Client: How does a small protein grip a site made largely of leucine, isoleucine, methionine and proline, with a few charges mixed in, and still stay folded and soluble?

Consultant: That is the problem posed by this Streptomyces protein, a coenzyme Q-binding COQ10 START domain-containing protein. Every structure and outcome we discuss is a computer prediction of binding, with nothing measured.

Client: The target sequence is: MPIITTRQTTGESPGRLWASLLDCASIPSYVPEVAEAEILHQDGDRRTTRWAVLLGPAAEVASAGPRLEWVEEDTIDHKRRRIDFRQTEGPLSHCTGHWQIGTDGPLTTVELHIDFKIGIPLMDAMLGPIAERTLRGFTESALARIGERTTSGQAGIAPRSTT

The starting minibinder, 89 residues long, is: NLEKLIKKLRKAFLAFVRSDPKAAAKFARIHGHHGFSGSEADLQAALKQGKIDIEVAIDYILKESGSEKEAERFVTLLIILAEDGVANN

Backbone model:
């Protein structure tokens, strides 16, 4: 049962980083690995969101490649600056986790925790470690971009010519 | 439909086997109560000689996924993981 925990630090305030996570529909504008993010509906601190992400080579060229798409249910805790999520539609048989904003001395931290299964017994054993590596790479890249955007404060879109 | 899905799954599974022979060897060993119990090198040799019964592996995946829709989602995941493995070579 793979568990991924990714953490990043930033000089940005906890409140501003929290606002970025709450405005998840804007994430695709500055995280190219996230092709789509949409709030389907929200009732107070419960929301349903749809995501489409690009993994591996497709993420590098931001082109039409295989997309991992899912729908999740989020529970938002504004006091703790935490979002718990659970996949309700998607390719994994089980996917739950949380976003958690905290502090490390003068810096703000953001944590993304994912607990997942593929759901085909022999495939969990065979593919689990590989899926873990792939998802970990995605979460590290995405968190770095979220931290950089809030830290820079500028609409500093670096030229996107090539890597 | 089912024929298109089987072609996609076969292609994805063969690509995965080439990108991660150790994981493929575990899969063949688990199903190799039908005669395969070798090392990674033996698996690569068997693949080159066409001795692995890919139809048995495909039938297992289709059966365990439980529906054509779930098998399609699994094929997509398998393609992504195989392409990531090739890109990292």
């Amino acid at each position: 049962m793979p568990i991924i925990t990714t953490r990043q630090t930033t000089g940005e305030s906890p409140g501003r980083l929290w606002a970025s996570l709450l405005d998840c529909a804007s994430i695709p504008s500055y995280v190219p690995e996230v092709a789509e993010a949409e709030i389907l509906h929200q009732d107070g601190d419960r929301r349903t969101t749809r995501w489409a992400v690009l993994l591996g080579p497709a993420a590098e060229v931001a082109s039409a490649g295989p997309r991992l798409e899912w729908v999740e249910e989020d529970t938002i805790d504004h006091k703790r600056r935490r979002i718990d999520f659970r996949q309700t539609e998607g390719p994994l048989s089980h996917c739950t986790g949380h976003w958690q904003i905290g502090t490390d001395g003068p810096l703000t931290t953001v944590e993304l925790h994912i607990d997942f299964k593929i759901g085909i017994p022999l495939m969990d054993a065979m593919l689990g470690p590989i899926a873990e590596r792939t998802l970990r790479g995605f979460t590290e890249s995405a968190l770095a971009r979220i931290g950089e955007r809030t830290t820079s404060g500028q609409a500093g879109i670096a030229p996107r010519s090539t890597t | 439909n089912l024929e298109k899905l089987i072609k996609k799954l076969r292609k994805a599974f063969l690509a995965f086997v080439r990108s991660d022979p150790k994981a493929a060897a575990k899969f063949a060993r688990i199903h190799g109560h039908h005669g395969f119990s070798g090392s990674e090198a033996d698996l690569q040799a068997a693949l080159k000689q066409g001795k692995i019964d890919i139809e048995v592996a495909i039938d297992y995946i289709l059966k365990e996924s439980g529906s054509e829709k779930e098998a399609e989602r699994f094929v997509t995941l398998l393609i992504i993981l195989a392409e990531d493995g090739v890109a990292n070579n």

Each round mutates the binder and compares it with the incumbent, the best design so far. What does glutamate 83 to leucine do?

Consultant: It is predicted to impair binding. This removes a charge from helix 3, but neither the start nor the variant docks convincingly, so no contact explains the drop.

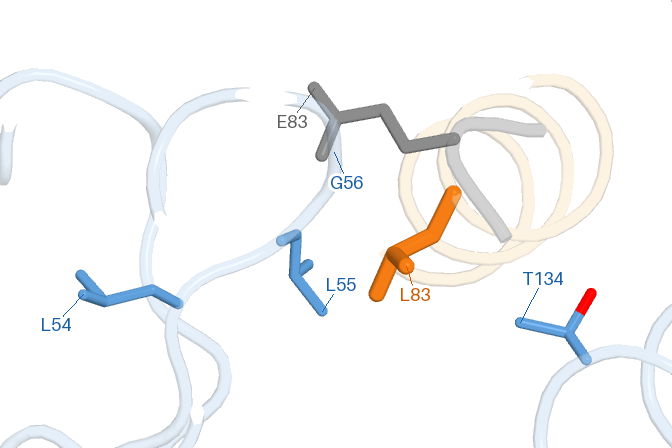
Glutamate 83 to leucine near target Leu55 and Thr134, with the old binder overlaid on the new pose (old side chain gray, new orange, target blue). Only one of the repeated predictions is pictured each time, with dashes for its possible hydrogen bonds; some don't hold up in repeat predictions, and the text doesn't count them.

Client: And leucine 81 to valine?

Consultant: The mutation is predicted to be harmful. Valine is shorter and less suited to a helix, which might matter, though the placement remains uncertain.

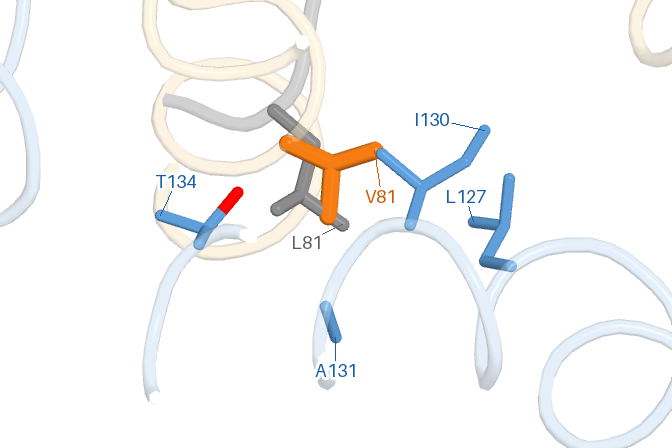
Leucine 81 to valine, with target Leu127, Ile130 and Ala131.

Client: What about leucine 77 to aspartate?

Consultant: That is predicted to impair binding. It swaps a hydrophobic helix 3 residue for a charge, with no reliable pose to interpret.

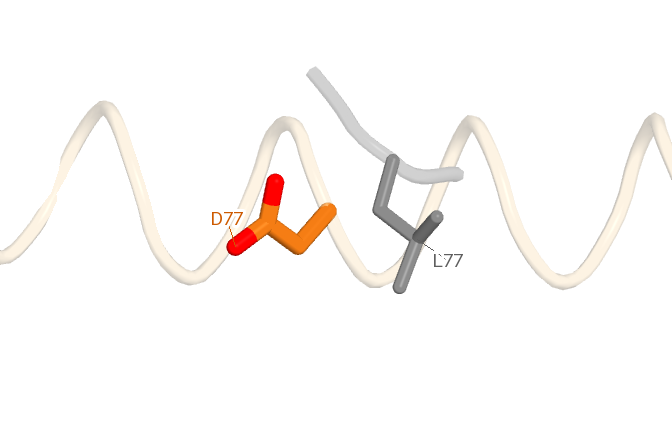
Leucine 77 to aspartate, old binder overlaid on the new pose, with no target residue close enough to draw.

Client: Threonine 76 to glycine, together with leucine 81 to valine?

Consultant: The pair is predicted to be harmful. Glycine can loosen a helix, but the valine fares badly alone, and the docking is still unresolved.

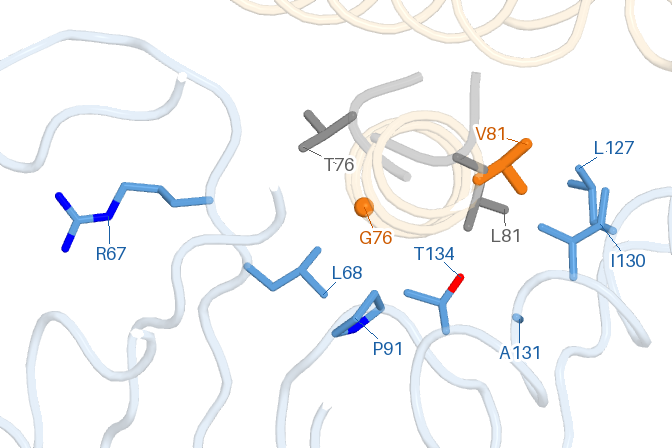
Threonine 76 to glycine and leucine 81 to valine, with target Leu68, Pro91, Leu127 and Ile130.

Client: Arginine 73 to leucine, with aspartate 84 to methionine?

Consultant: Together they are predicted to impair binding. Helix 3 loses both charges without finding a definite position on the target, so the start remains the incumbent.

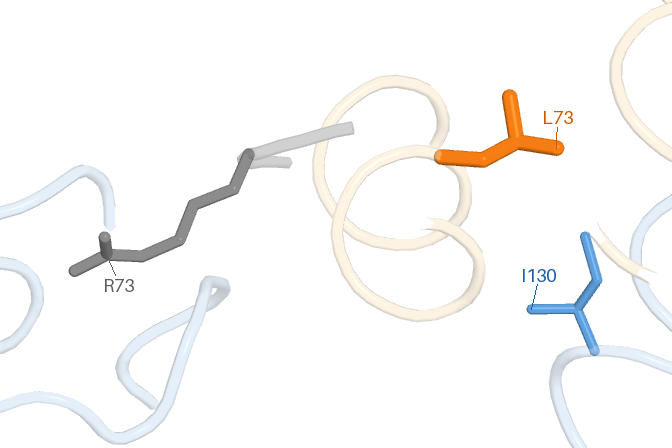
Arginine 73 to leucine near target Ile130, with the old binder overlaid on the new pose.

Client: Isoleucine 30 to glutamate, with glutamine 49 to isoleucine?

Consultant: This is predicted to improve binding greatly, and both are carried forward. A defined interface appears, yet Glu30 in helix 1 only grazes target Ala125, and Ile49 in helix 2 makes no lasting target contact. They may work through the binder's own fold, and neither can be credited separately.

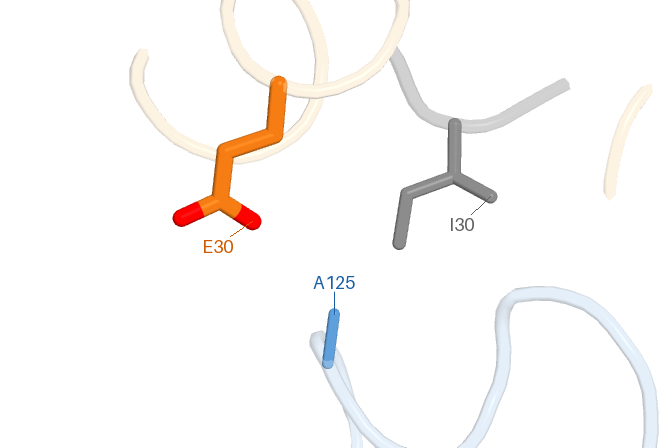
Isoleucine 30 to glutamate beside target Ala125, with the old binder overlaid on the new pose.

Client: How does isoleucine 61 to alanine fare?

Consultant: It is predicted to be very harmful. Ile61 in helix 2 rests against target Ile120, which alanine no longer reaches. Binder Tyr60 also leaves target Pro121, and binder Leu78 leaves Ile120. Although binder Phe74 picks up target Ile118, the larger side chain seems needed to hold this hydrophobic cluster together.

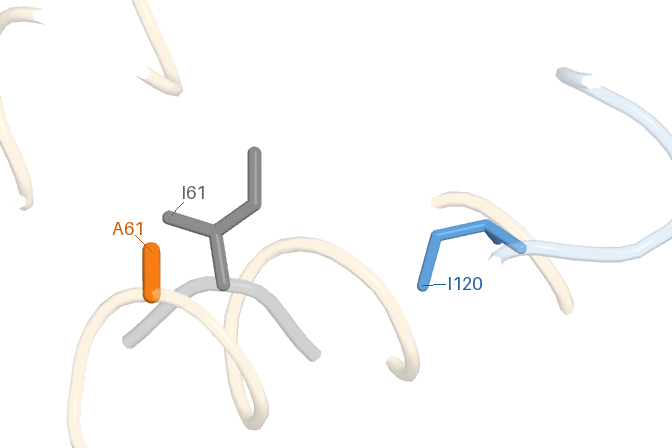
Isoleucine 61 to alanine, with target Ile120.

Client: Proline 21 to phenylalanine?

Consultant: That is predicted to be helpful, and it joins the incumbent. Neither residue steadily touches the target. Elsewhere, target Met126 gains binder Asp53 as a partner and loses binder Phe16 and Phe27. Replacing proline may alter the shape of helix 1, but the contacts give no clear explanation.

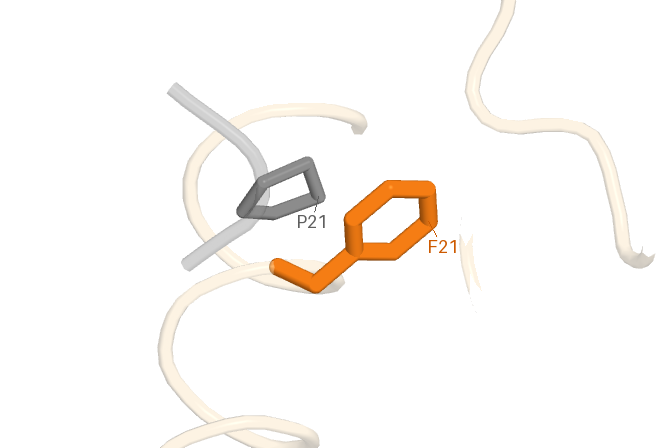
Proline 21 to phenylalanine, with no target residue close enough to draw.

Client: Valine 56 to threonine?

Consultant: It is predicted to be harmless, but offers no gain and is not kept. Threonine has a similar shape and lies against target Leu122 as valine does, so this helix 2 spot seems to tolerate a hydroxyl. Contacts from binder Ile80 to target Leu55 and from binder Asp84 to target Thr134 lapse at no evident cost.

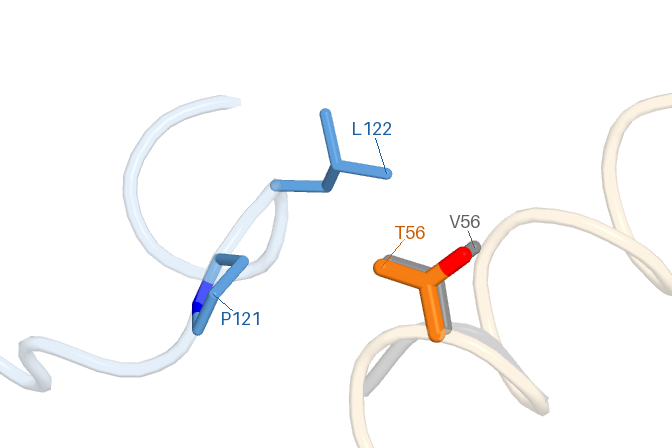
Valine 56 to threonine, with target Pro121 and Leu122.

Client: What happens with leucine 77 to glutamine?

Consultant: The mutation is predicted to impair binding severely. Leu77 nestles against target Leu68, Pro91 and Leu92, and with glutamine the binder has no dependable pose. Those nonpolar side chains offer an amide no hydrogen bonds, which probably explains the loss.

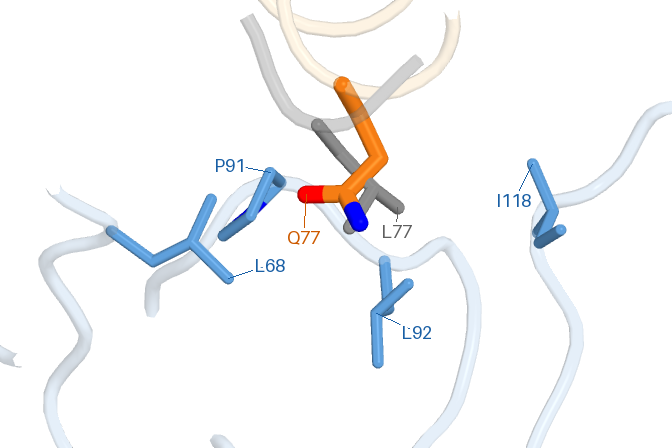
Leucine 77 to glutamine, with target Leu68, Pro91, Leu92 and Ile118.

Client: Arginine 73 to tyrosine, plus glutamate 83 to phenylalanine?

Consultant: The combination is predicted to be very harmful. In the incumbent, Arg73 forms a salt bridge with target Glu89 and leans on target Gly90 and Pro91, while Glu83 has no stable target partner. With the aromatic rings, the docking becomes uncertain. Either mutation could be responsible.

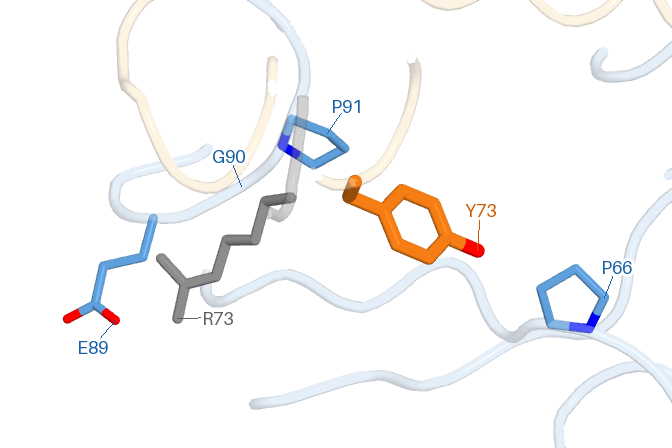
Arginine 73 to tyrosine, overlaid on the earlier design's pose, with target Glu89, Gly90 and Pro91.

Client: And phenylalanine 74 to arginine?

Consultant: It is predicted to improve binding and is carried forward. Arginine keeps the ring's contacts with target Pro91 and Ile120, plausibly using its hydrocarbon stem while the charged tip reaches water. Binder Arg73 gains a salt bridge to target Glu69, and binder Leu78 meets target Leu127, though binder Leu77 loses target Leu92. The benefit may come from this resettling of helix 3.

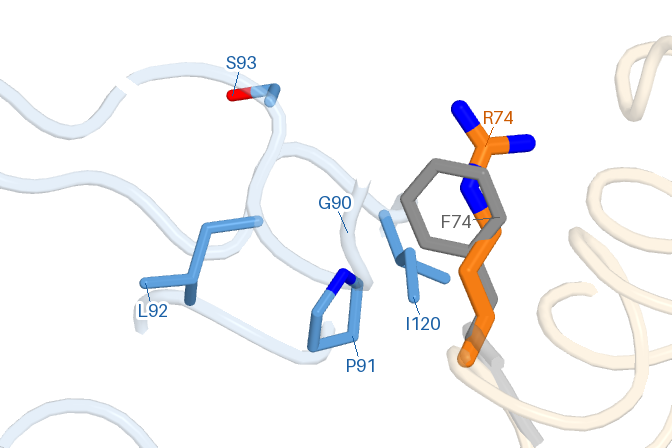
Phenylalanine 74 to arginine, with target Pro91 and Ile120.

Client: Tyrosine 60 to phenylalanine, with alanine 87 to glutamine?

Consultant: The pair is predicted to be harmless, with no advantage, so the incumbent stays. Either ring at 60 covers target Ile120 and Pro121, suggesting that the hydroxyl matters little. Gln87 presses on target Pro57, which alanine only brushes, without a net gain.

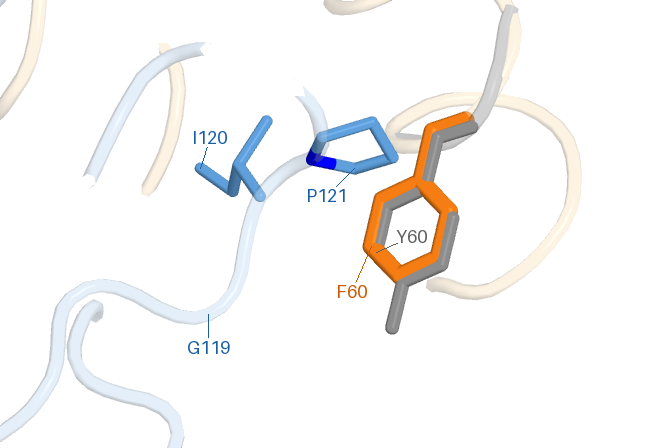
Tyrosine 60 to phenylalanine, with target Gly119, Ile120 and Pro121.

Client: What about leucine 77 to glutamine, now with Arg74 in place?

Consultant: Again it is predicted to be very harmful. Leucine here contacts target Leu68 and Pro91, and glutamine leaves the binder without a settled position. The site appears to need a hydrophobic side chain on either background.

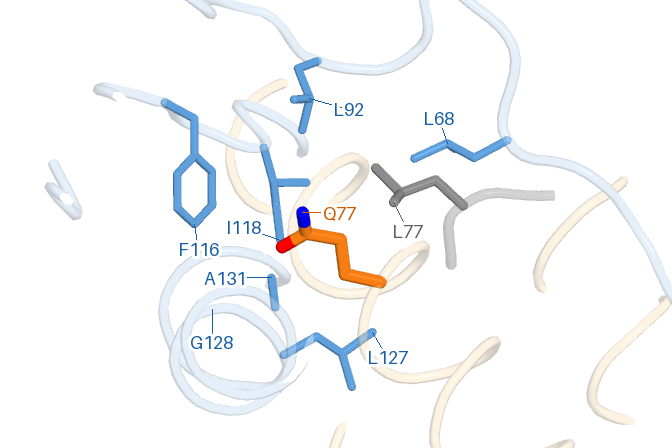
Leucine 77 to glutamine, overlaid on the earlier design's pose, with target Leu68, Leu92 and Ile118.

Client: Isoleucine 54 to aspartate?

Consultant: This is predicted to impair binding sharply. Ile54 only skims target Met123, and aspartate holds no target contact. Binder Asp53 loses target Met126 and the bridge from binder Arg73 to target Glu69 breaks, although binder Leu77 regains target Leu92. So large a penalty from so light a contact suggests that the charge disturbs the packing of helix 2.

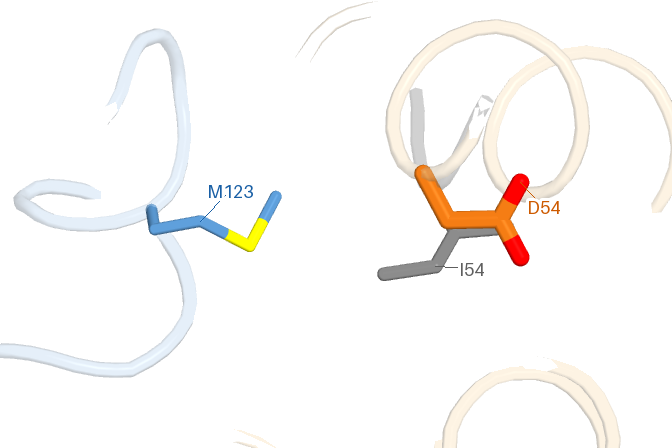
Isoleucine 54 to aspartate, with target Met123.

Client: Arginine 73 to lysine?

Consultant: It is predicted to be harmless, leaving the incumbent unchanged. Lysine keeps target Pro91 but gives up Gly90 and the salt bridges to Glu69 and Glu89, while binder Leu77 recovers target Leu92. Those bridges therefore look dispensable, at least when the positive charge remains.

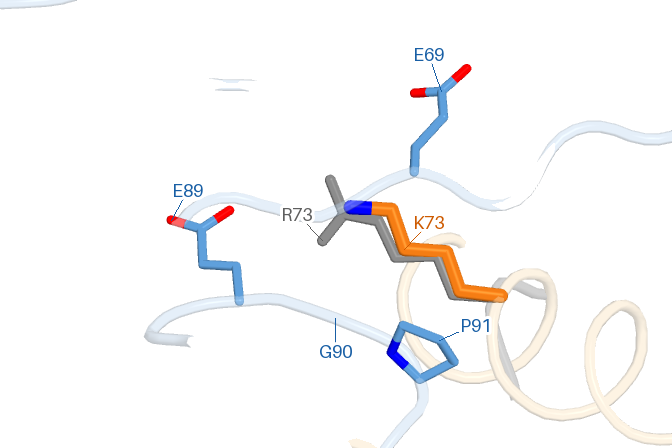
Arginine 73 to lysine, with target Glu69, Glu89, Gly90 and Pro91.

Client: Leucine 77 to glutamine, combined with glycine 85 to threonine?

Consultant: Together they are predicted to be very harmful. Leu77 sits on target Leu68 and Pro91, and Gly85 lies just within reach of target Ile130 and Arg133, but the variant cannot be placed reliably. Glutamine alone does comparable damage, so threonine's effect is unknown.

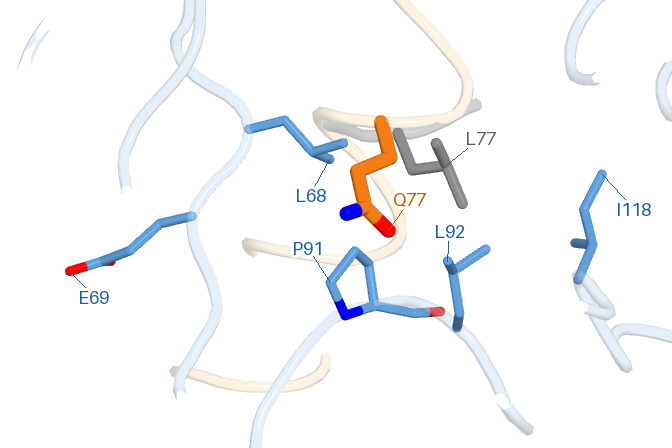
Leucine 77 to glutamine, overlaid on the earlier design's pose, with target Leu68, Pro91 and Leu92.

Client: Which design comes out best overall?

Consultant: The one carrying isoleucine 30 to glutamate, glutamine 49 to isoleucine, proline 21 to phenylalanine and phenylalanine 74 to arginine. It is predicted to bind far better than the start, with a confidently modelled interface.

Its sequence is: NLEKLIKKLRKAFLAFVRSDFKAAAKFAREHGHHGFSGSEADLQAALKIGKIDIEVAIDYILKESGSEKEAERRVTLLIILAEDGVANN

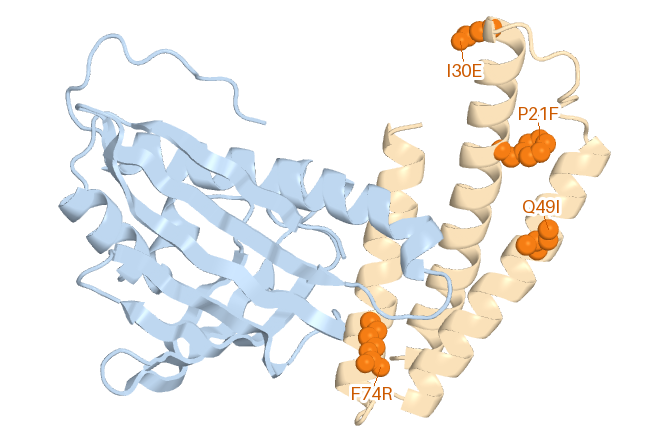
The final complex, with the target pale blue, the binder pale orange and side chains that differ from the start as orange spheres.

Client: So what does this target want from a binder?

Consultant: The predictions favor a broad hydrophobic face. The strongest evidence is for binder Leu77 against target Leu68 and Pro91, and binder Ile61 against target Ile120. Binder Phe13, Phe16, Leu78 and Leu81 cover the target helices around Met123, Leu127 and Ile130, and Ile80 meets target Leu55 and Pro66, though most of these go untested. An aromatic ring at binder 60 suits target Ile120 and Pro121, and valine or threonine at 56 suits target Leu122.

Around that face, the predictions favor arginine over phenylalanine at binder 74 and accept arginine or lysine at 73, near the target's glutamates. Binder Asp84 adds a modelled hydrogen bond to target Thr134. Glu30 and Ile49 as a pair, along with Phe21, are favored despite making little or no contact. The mutations to avoid, by these predictions, are those that make position 77 polar, shrink 61 to alanine or put an acidic side chain at 54.